Side-chain changes in a minibinder modelled against FlgN

The target was FlgN, a flagellar export chaperone from Pseudomonadota. The site was a largely helical surface, with exposed hydrophobic side chains among polar and charged ones. All structures and binding effects described here were computed, and none was measured in the laboratory.

Target sequence: MDASVCHDLLERILAEETRALTELEAQLEREYDALAKQDVAALDESADVRAWQLTRLIQLERERQHACATYGYPADIRGLAALLDWCDPTRKLIDHYQDRVARAIRCRDYNSRNAALVNARMGRIESMLGALSADSASARVYGRDGATRANSSGRLLNAEA

Starting binder sequence: MTPEEIVEASRAYARGLLRAERIRRRFEEDPEPPTPEEAARVEAFLERLARARAALRIDRYLG

Predicted starting complex, target first:
């Protein structure tokens, strides 16, 4: 087993993870701005960027897990820590890993902020739908106060899948 | 998830956000009550959007 080969592999993986997380953080900020401004083109672009960065991060995590397994360590955080202790005598990669973790945490927090905005907008649509549907039902009741049935009473609910 | 599934889910999520905004505008700018058909379609859409959002929770991919 060659510690210097392992060190160079992990250094590349961590550098690429940091780059992907930096780009993802920037994309999450652009997505927030696009949601706030209702910018259709920017939202469409953000979908492609998110897909690329998630695919890249999934691949890099698989490579990191494979490195642990190749050198006889568990494919989890404890195994990574043991692998780094073995192959990184200067201990520079541990600092690099901690920076990568901090960036991942920021991405998670930004994504949660964006999700909260989407959740609030979905909830408002549900509220407005409920209020408008209740008004329609009330209108049909009042319209049936002796003369006329609401025409929409025979319409079937239609779920677009 | 496969890379292809991630791409498709990400596009569905982004397109869903755009559709949700159009629906919000329709209800705010046009106070006419929705038909039962329209209401059912909007509810089904919101359920699909929630599932897409859950499938794309990026914290599961951030290590």
């Amino acid at each position: 087993m060659d510690a210097s080969v392992c060190h160079d592999l992990l250094e590349r993986i961590l550098a690429e993870e940091t780059r992907a997380l930096t780009e993802l953080e920037a994309q999450l900020e652009r997505e927030y701005d696009a949601l706030a401004k209702q910018d259709v083109a920017a939202l469409d672009e953000s979908a492609d960027v998110r897909a690329w960065q998630l695919t890249r991060l999934i691949q890099l995590e698989r490579e990191r897990q494979h490195a642990c397994a190749t050198y006889g360590y568990p494919a989890d955080i404890r195994g990574l820590a043991a692998l780094l202790d073995w192959c990184d005598p200067t201990r520079k990669l541990i600092d690099h890993y901690q920076d990568r973790v901090a960036r991942a945490i920021r991405c998670r927090d930004y994504n949660s902020r964006n999700a909260a905005l989407v959740n609030a907008r979905m909830g408002r649509i549900e509220s407005m739908l409920g209020a408008l549907s209740a008004d329609s039902a009330s209108a049909r009741v009042y319209g049936r106060d002796g003369a006329t049935r609401a025409n929409s009473s025979g319409r079937l609910l239609n779920a677009e899948a | 998830m496969t890379p292809e599934e991630i791409v498709e889910a990400s596009r569905a999520y982004a397109r869903g956000l755009l559709r949700a905004e159009r629906i919000r505008r329709r209800f705010e700018e046009d106070p006419e009550p929705p038909t039962p058909e329209e209401a059912a379609r909007v509810e089904a859409f919101l359920e699909r959007l929630a599932r897409a959002r859950a499938a794309l929770r990026i914290d599961r991919y951030l290590g």

The 63-residue binder laid two helices and a C-terminal tail against FlgN. Each variant was made from, and compared with, the best design so far, called the template. All changes were in the binder.

The first variant, F27Q with L62V, was predicted to bind far worse. In the binder's first helix, Phe27 had covered target Ile125, Met128, Leu129 and Leu132, while Leu62 in the tail had rested on target Ala104 and Arg108. No reliable complex emerged. Polar glutamine is a plausible misfit for so hydrophobic a patch, but the two changes were not separated.

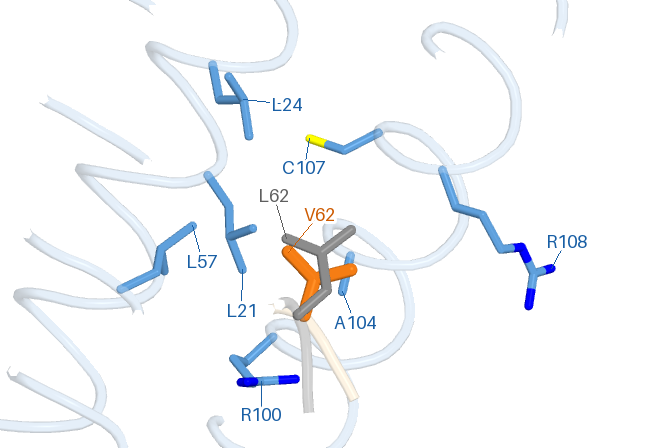
L62V near target Arg100, Ala104 and Arg108, with the old side chain gray, the new one orange and target residues blue. The close-ups each come from a single predicted structure, whose polar contacts are dashed; the description keeps to bonds found in a majority of the models.

R25H with R41K left predicted binding essentially unchanged. Binder Arg25, in the first helix, had only grazed target Gln38, and Arg41, in the second, had no consistent partner. Neither replacement engaged FlgN, which suggested peripheral positions.

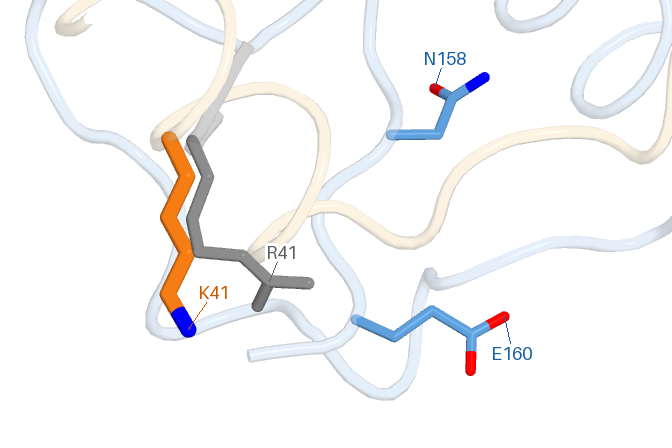
R41K with target Asn158 and Glu160.

V42W was predicted to impair binding severely. Valine on the binder's second helix had packed against target Leu129, whereas tryptophan gave no dependable binding mode. The large indole probably could not fit where several binder side chains already converged.

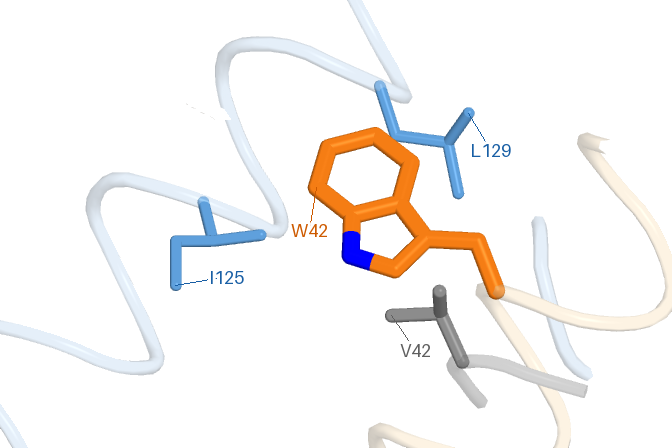
V42W beside target Ile125 and Leu129.

The pair P31V and R41H was also predicted to bind much more weakly, and could not be docked with confidence. Binder Pro31, in the loop between the helices, had merely brushed target Leu132, and Arg41 had no lasting contact. Such sparse contacts did not explain the loss, although removing a proline may have loosened the loop.

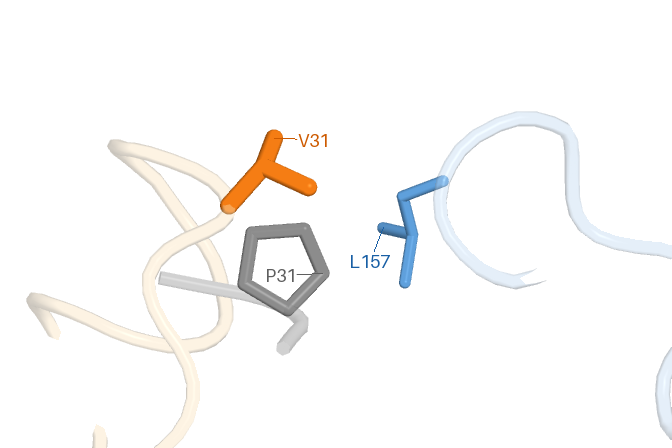
P31V with target Leu157.

With L46Y, the binder was predicted to bind far worse. Leu46, in its second helix, had nestled against target Met122, Ile125 and Glu126. The tyrosine variant had no convincing placement, perhaps because a longer, rigid ring overfilled this space.

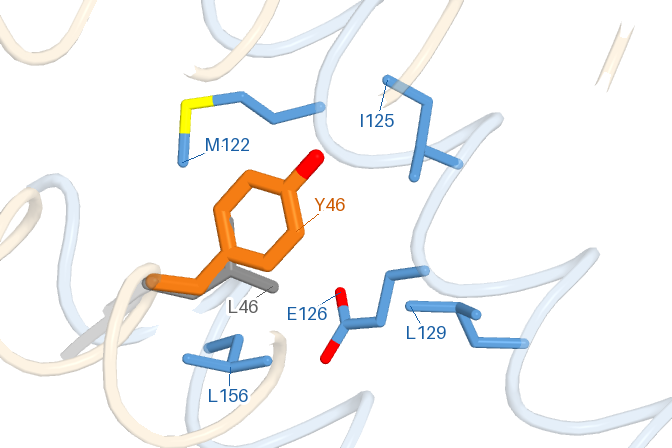
L46Y among target Met122, Ile125, Glu126 and Leu129.

P33L was predicted to bind more weakly. This proline in the binder's connecting loop had made only marginal contact with target Leu132, yet leucine left the complex uncertain. The proline's restraint on the backbone may have mattered more than its contact.

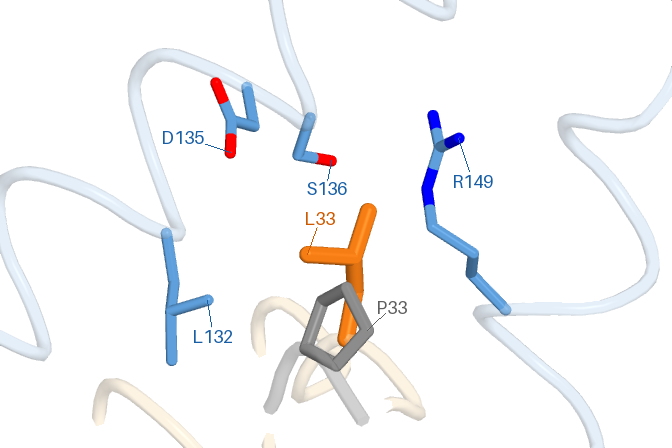
P33L near target Leu132, Asp135 and Ser136.

L62M made no appreciable difference to predicted binding. Like leucine, methionine in the binder's tail touched target Ala104 and kept a backbone hydrogen bond to Arg100, while it traded contact with target Arg108 for Leu21. One flexible hydrophobic residue apparently substituted for another.

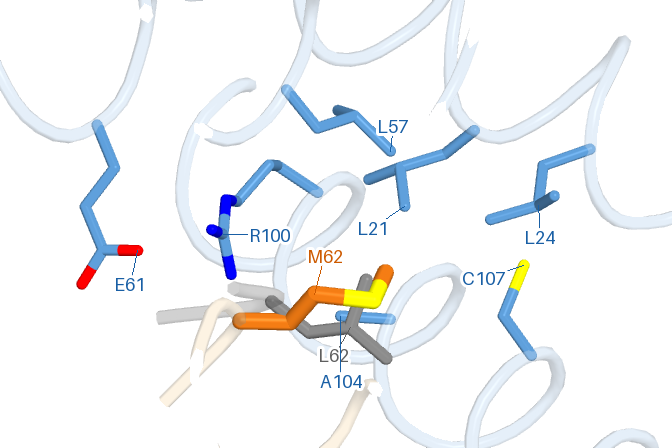
L62M with target Leu21, Arg100 and Ala104.

A20S with E21D, both in the first helix, was predicted to bind about as well as the template. Binder Ala20 had skimmed target Ile125, and serine instead hydrogen-bonded to target Arg121. The shorter Asp21 kept the salt bridge to Arg121 but lost the hydrogen bond to target Gln38, so gain and loss may have cancelled.

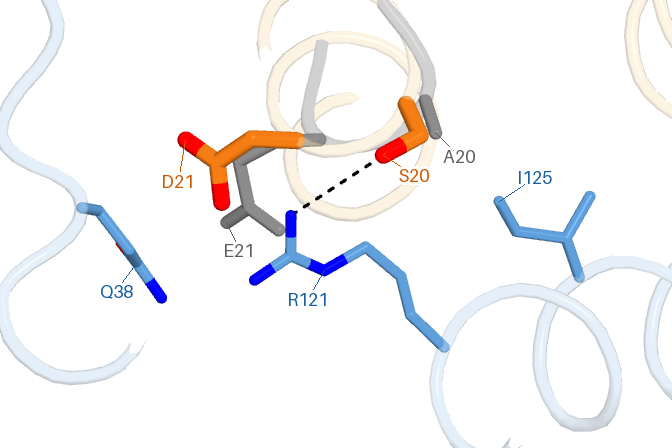
A20S and E21D beside target Gln38, Arg121 and Ile125.

L18M with R53M was predicted to improve binding and became the template. In the binder's first helix, Met18 retained target Val40 but gave up Leu43. In the second, Arg53 had hydrogen-bonded to target Asn119, whereas methionine lay across Ala115, Val118 and Met122. Elsewhere, binder Tyr13 gained a hydrogen bond to target Glu31, and the salt bridge to target Arg121 disappeared. Removing a charge beside a nonpolar patch may have helped, though neither change was tested alone.

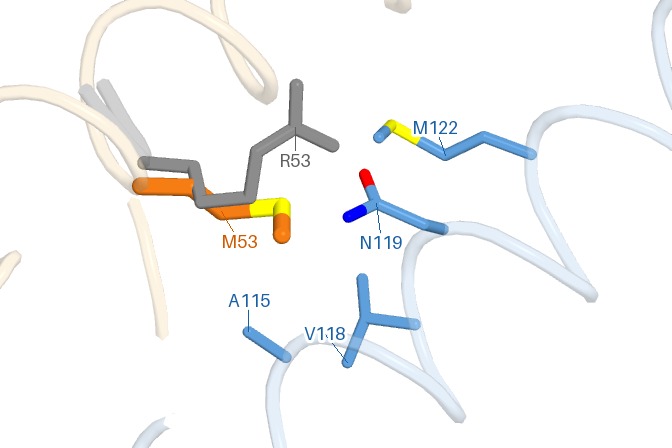
R53M with target Ala115, Val118, Asn119 and Met122.

M53F was predicted to weaken binding sharply. The methionine's fit against target Ala115, Val118 and Met122 gave way to an unresolved complex. Hydrophobicity alone seemed insufficient, as a rigid ring cannot bend along a surface as methionine can.

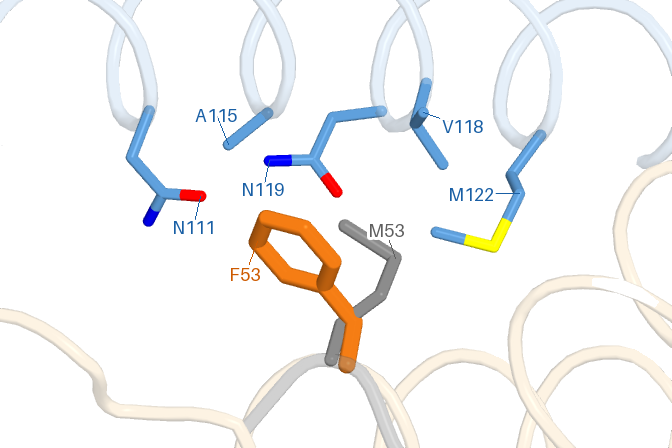
M53F facing target Ala115, Val118 and Met122.

The I6V variant was predicted to bind more tightly and was carried forward. Near the start of the binder's first helix, valine touched target Leu54 and Ile58, just as isoleucine had. Two contacts elsewhere were lost, so the contact pattern offered no clear reason for the gain.

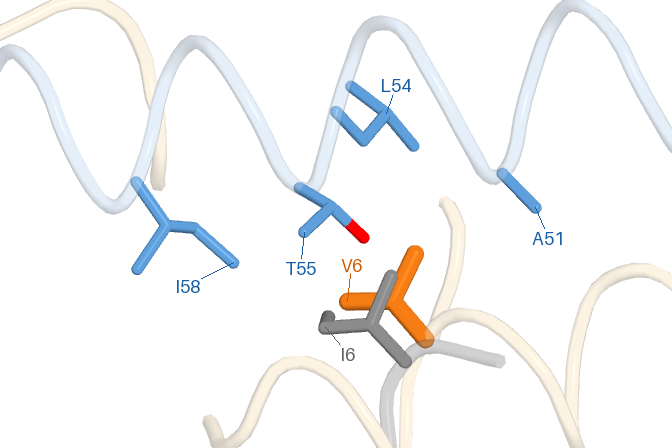
I6V beside target Leu54 and Ile58.

I23A with E43R was predicted to bind better and became the next template. Ala23 in the binder's first helix still touched target Ile125, and Arg43 in the second still touched target Leu129. Binder Leu49 gained contact with target Val118, while Leu46 lost target Ile125. A smaller residue may have eased packing, or the charge reversal may have suited nearby target Glu126, although no salt bridge appeared.

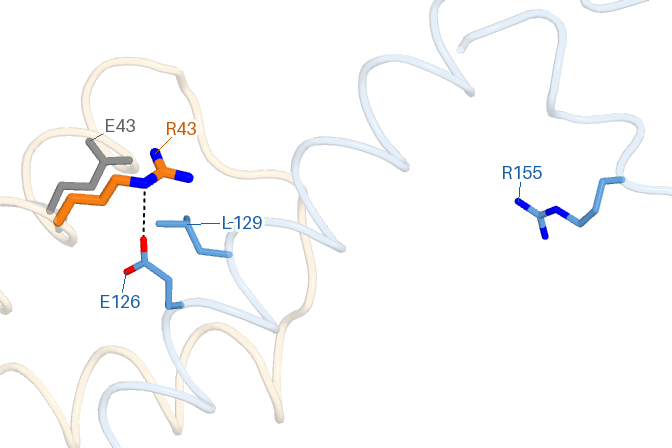
E43R near target Glu126 and Leu129.

Together, F27L and L56I were predicted to impair binding greatly. Binder Leu27 kept target Met128, Leu129 and Leu132 but no longer reached Ile125. At the end of the binder's second helix, Leu56 had packed on target Arg50 and made a backbone hydrogen bond to Asn111, whereas isoleucine only grazed Arg50 and Leu54. The binder shifted, suggesting a poorer fit at one or both positions.

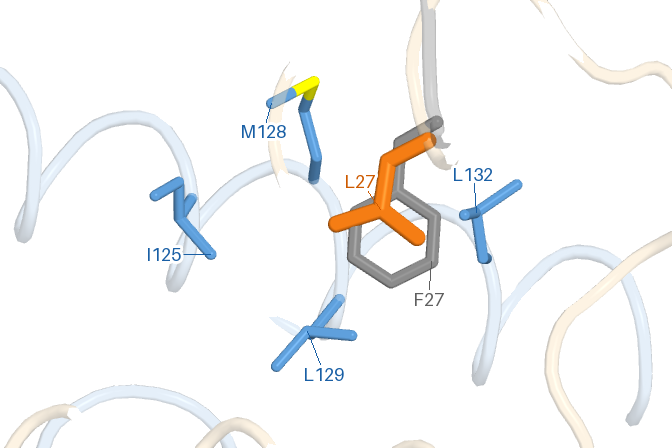
F27L against target Ile125, Met128, Leu129 and Leu132.

L56I alone was predicted to bind worse, though less severely. Isoleucine packed on target Arg50 and Leu54, and its backbone hydrogen bond went to Arg50 instead of Asn111. Binder Ile58 also lost target Asn111. Branching next to the backbone may have displaced the tail, and the milder penalty implied that F27L had added to the preceding loss.

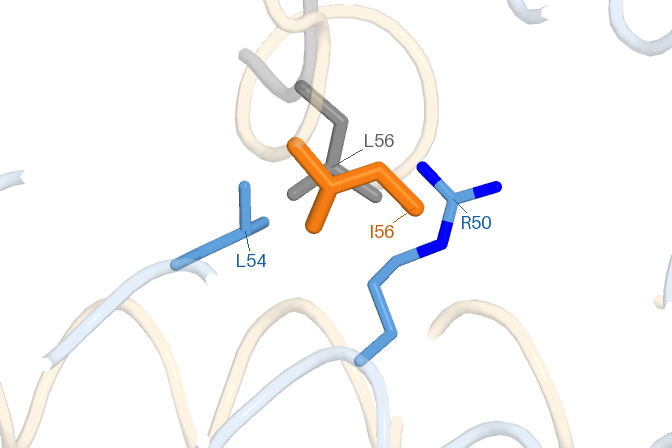
L56I with target Arg50 and Leu54.

For M53Q, predicted binding was about level with the template, which was retained. Glutamine gave up target Val118 and Met122 but still touched Ala115 and hydrogen-bonded to its backbone. The position thus seemed to accept a flexible, uncharged side chain of methionine's size, even a polar one.

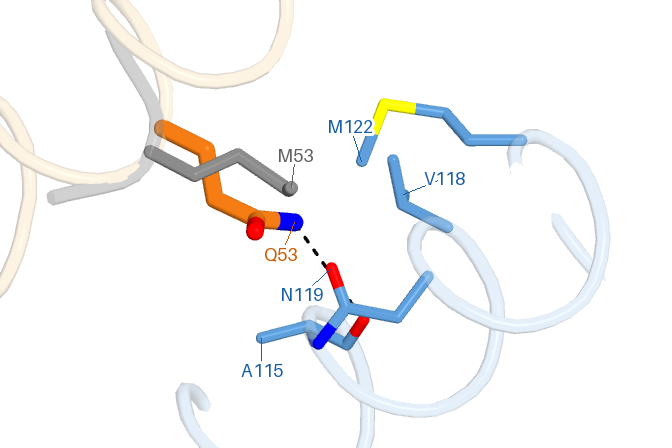
M53Q near target Ala115, Val118 and Met122.

S10V combined with L56I was predicted to bind far more weakly. Ser10 in the binder's first helix had sat against target Ala51, and valine also met Arg50, while Ile56 barely reached target Leu54 and Asn111. Since the loss exceeded that of L56I alone, valine probably crowded a close approach between helices.

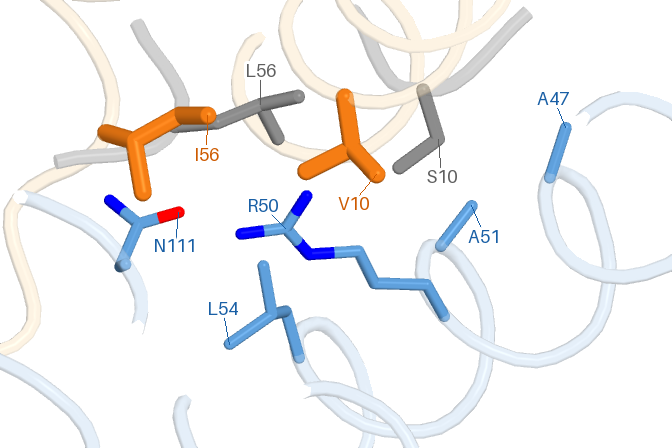
S10V and L56I around target Arg50, Ala51, Leu54 and Asn111.

M53P was predicted to bind much worse. No credible complex remained to replace the methionine's packing on target Ala115, Val118 and Met122. Proline lacks a backbone amide hydrogen and probably distorted the binder's second helix.

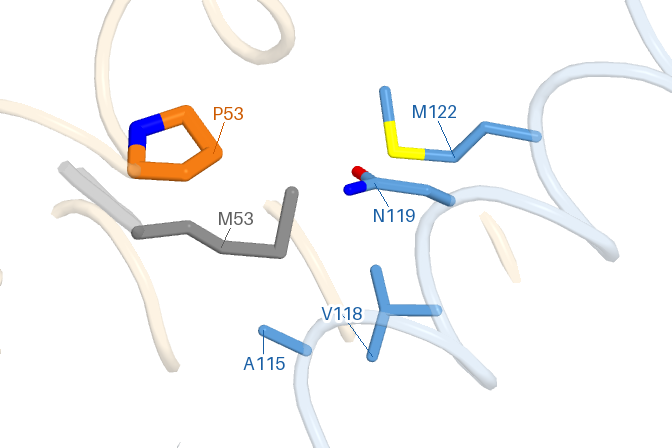
M53P with target Ala115, Val118 and Met122.

L56F was predicted to impair binding markedly. The ring touched target Arg50 and Leu54, but the backbone bond to target Asn111 was lost, as were the contacts of binder Tyr13 with target Glu31. M53Q had shed these too without penalty, so the shape of the side chain was the likelier cause.

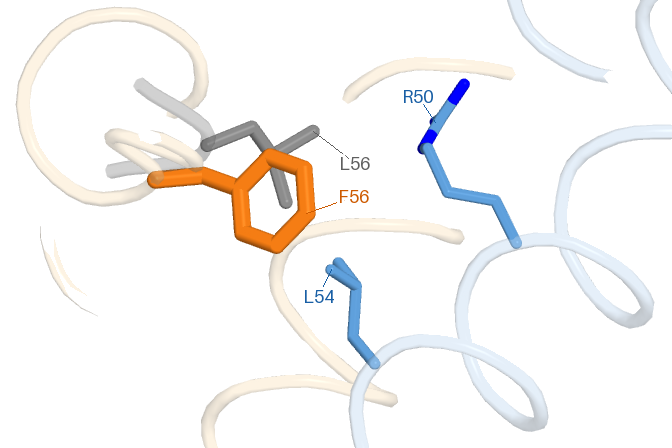
L56F beside target Arg50 and Leu54.

The best design overall carried I6V, L18M, I23A, E43R and R53M. It was predicted to bind far more tightly than the starting binder, with a confidently modelled interface.

Final binder sequence: MTPEEVVEASRAYARGLMRAERARRRFEEDPEPPTPEEAARVRAFLERLARAMAALRIDRYLG

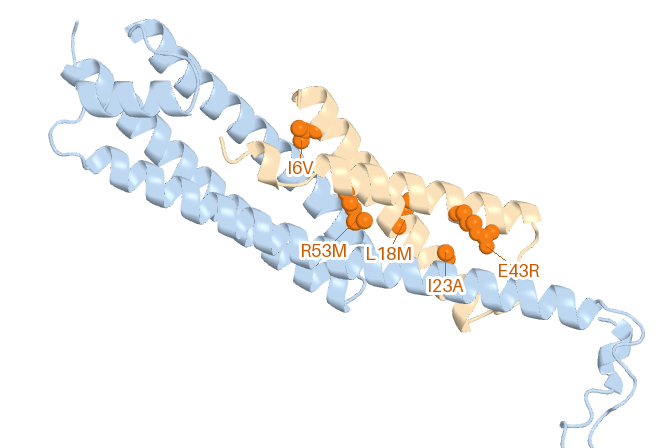
The final complex, with FlgN pale blue, the binder pale orange and the side chains that differ from the start as orange spheres.

The predictions favored closely fitted, mostly hydrophobic side chains along the FlgN helices. Binder Phe27, Val42 and Leu46 covered the target stretch from Met122 to Leu132, with an aromatic ring preferred at 27 and compact aliphatic residues at 42 and 46. Binder position 53 suited methionine or glutamine against target Ala115, and position 56 suited leucine against target Arg50. Small residues, Val6 and Ser10, were favored near target Ala51 and Leu54, while the tail accepted leucine or methionine at 62. Met18, Ala23 and Arg43 were supported only as members of pairs.

The predictions disfavored the aromatic residues tried at binder positions 42, 46, 53 and 56, isoleucine at 56, proline at 53 and, probably, valine at 10. They also argued for keeping the connecting loop's Pro33 and, less certainly, Pro31.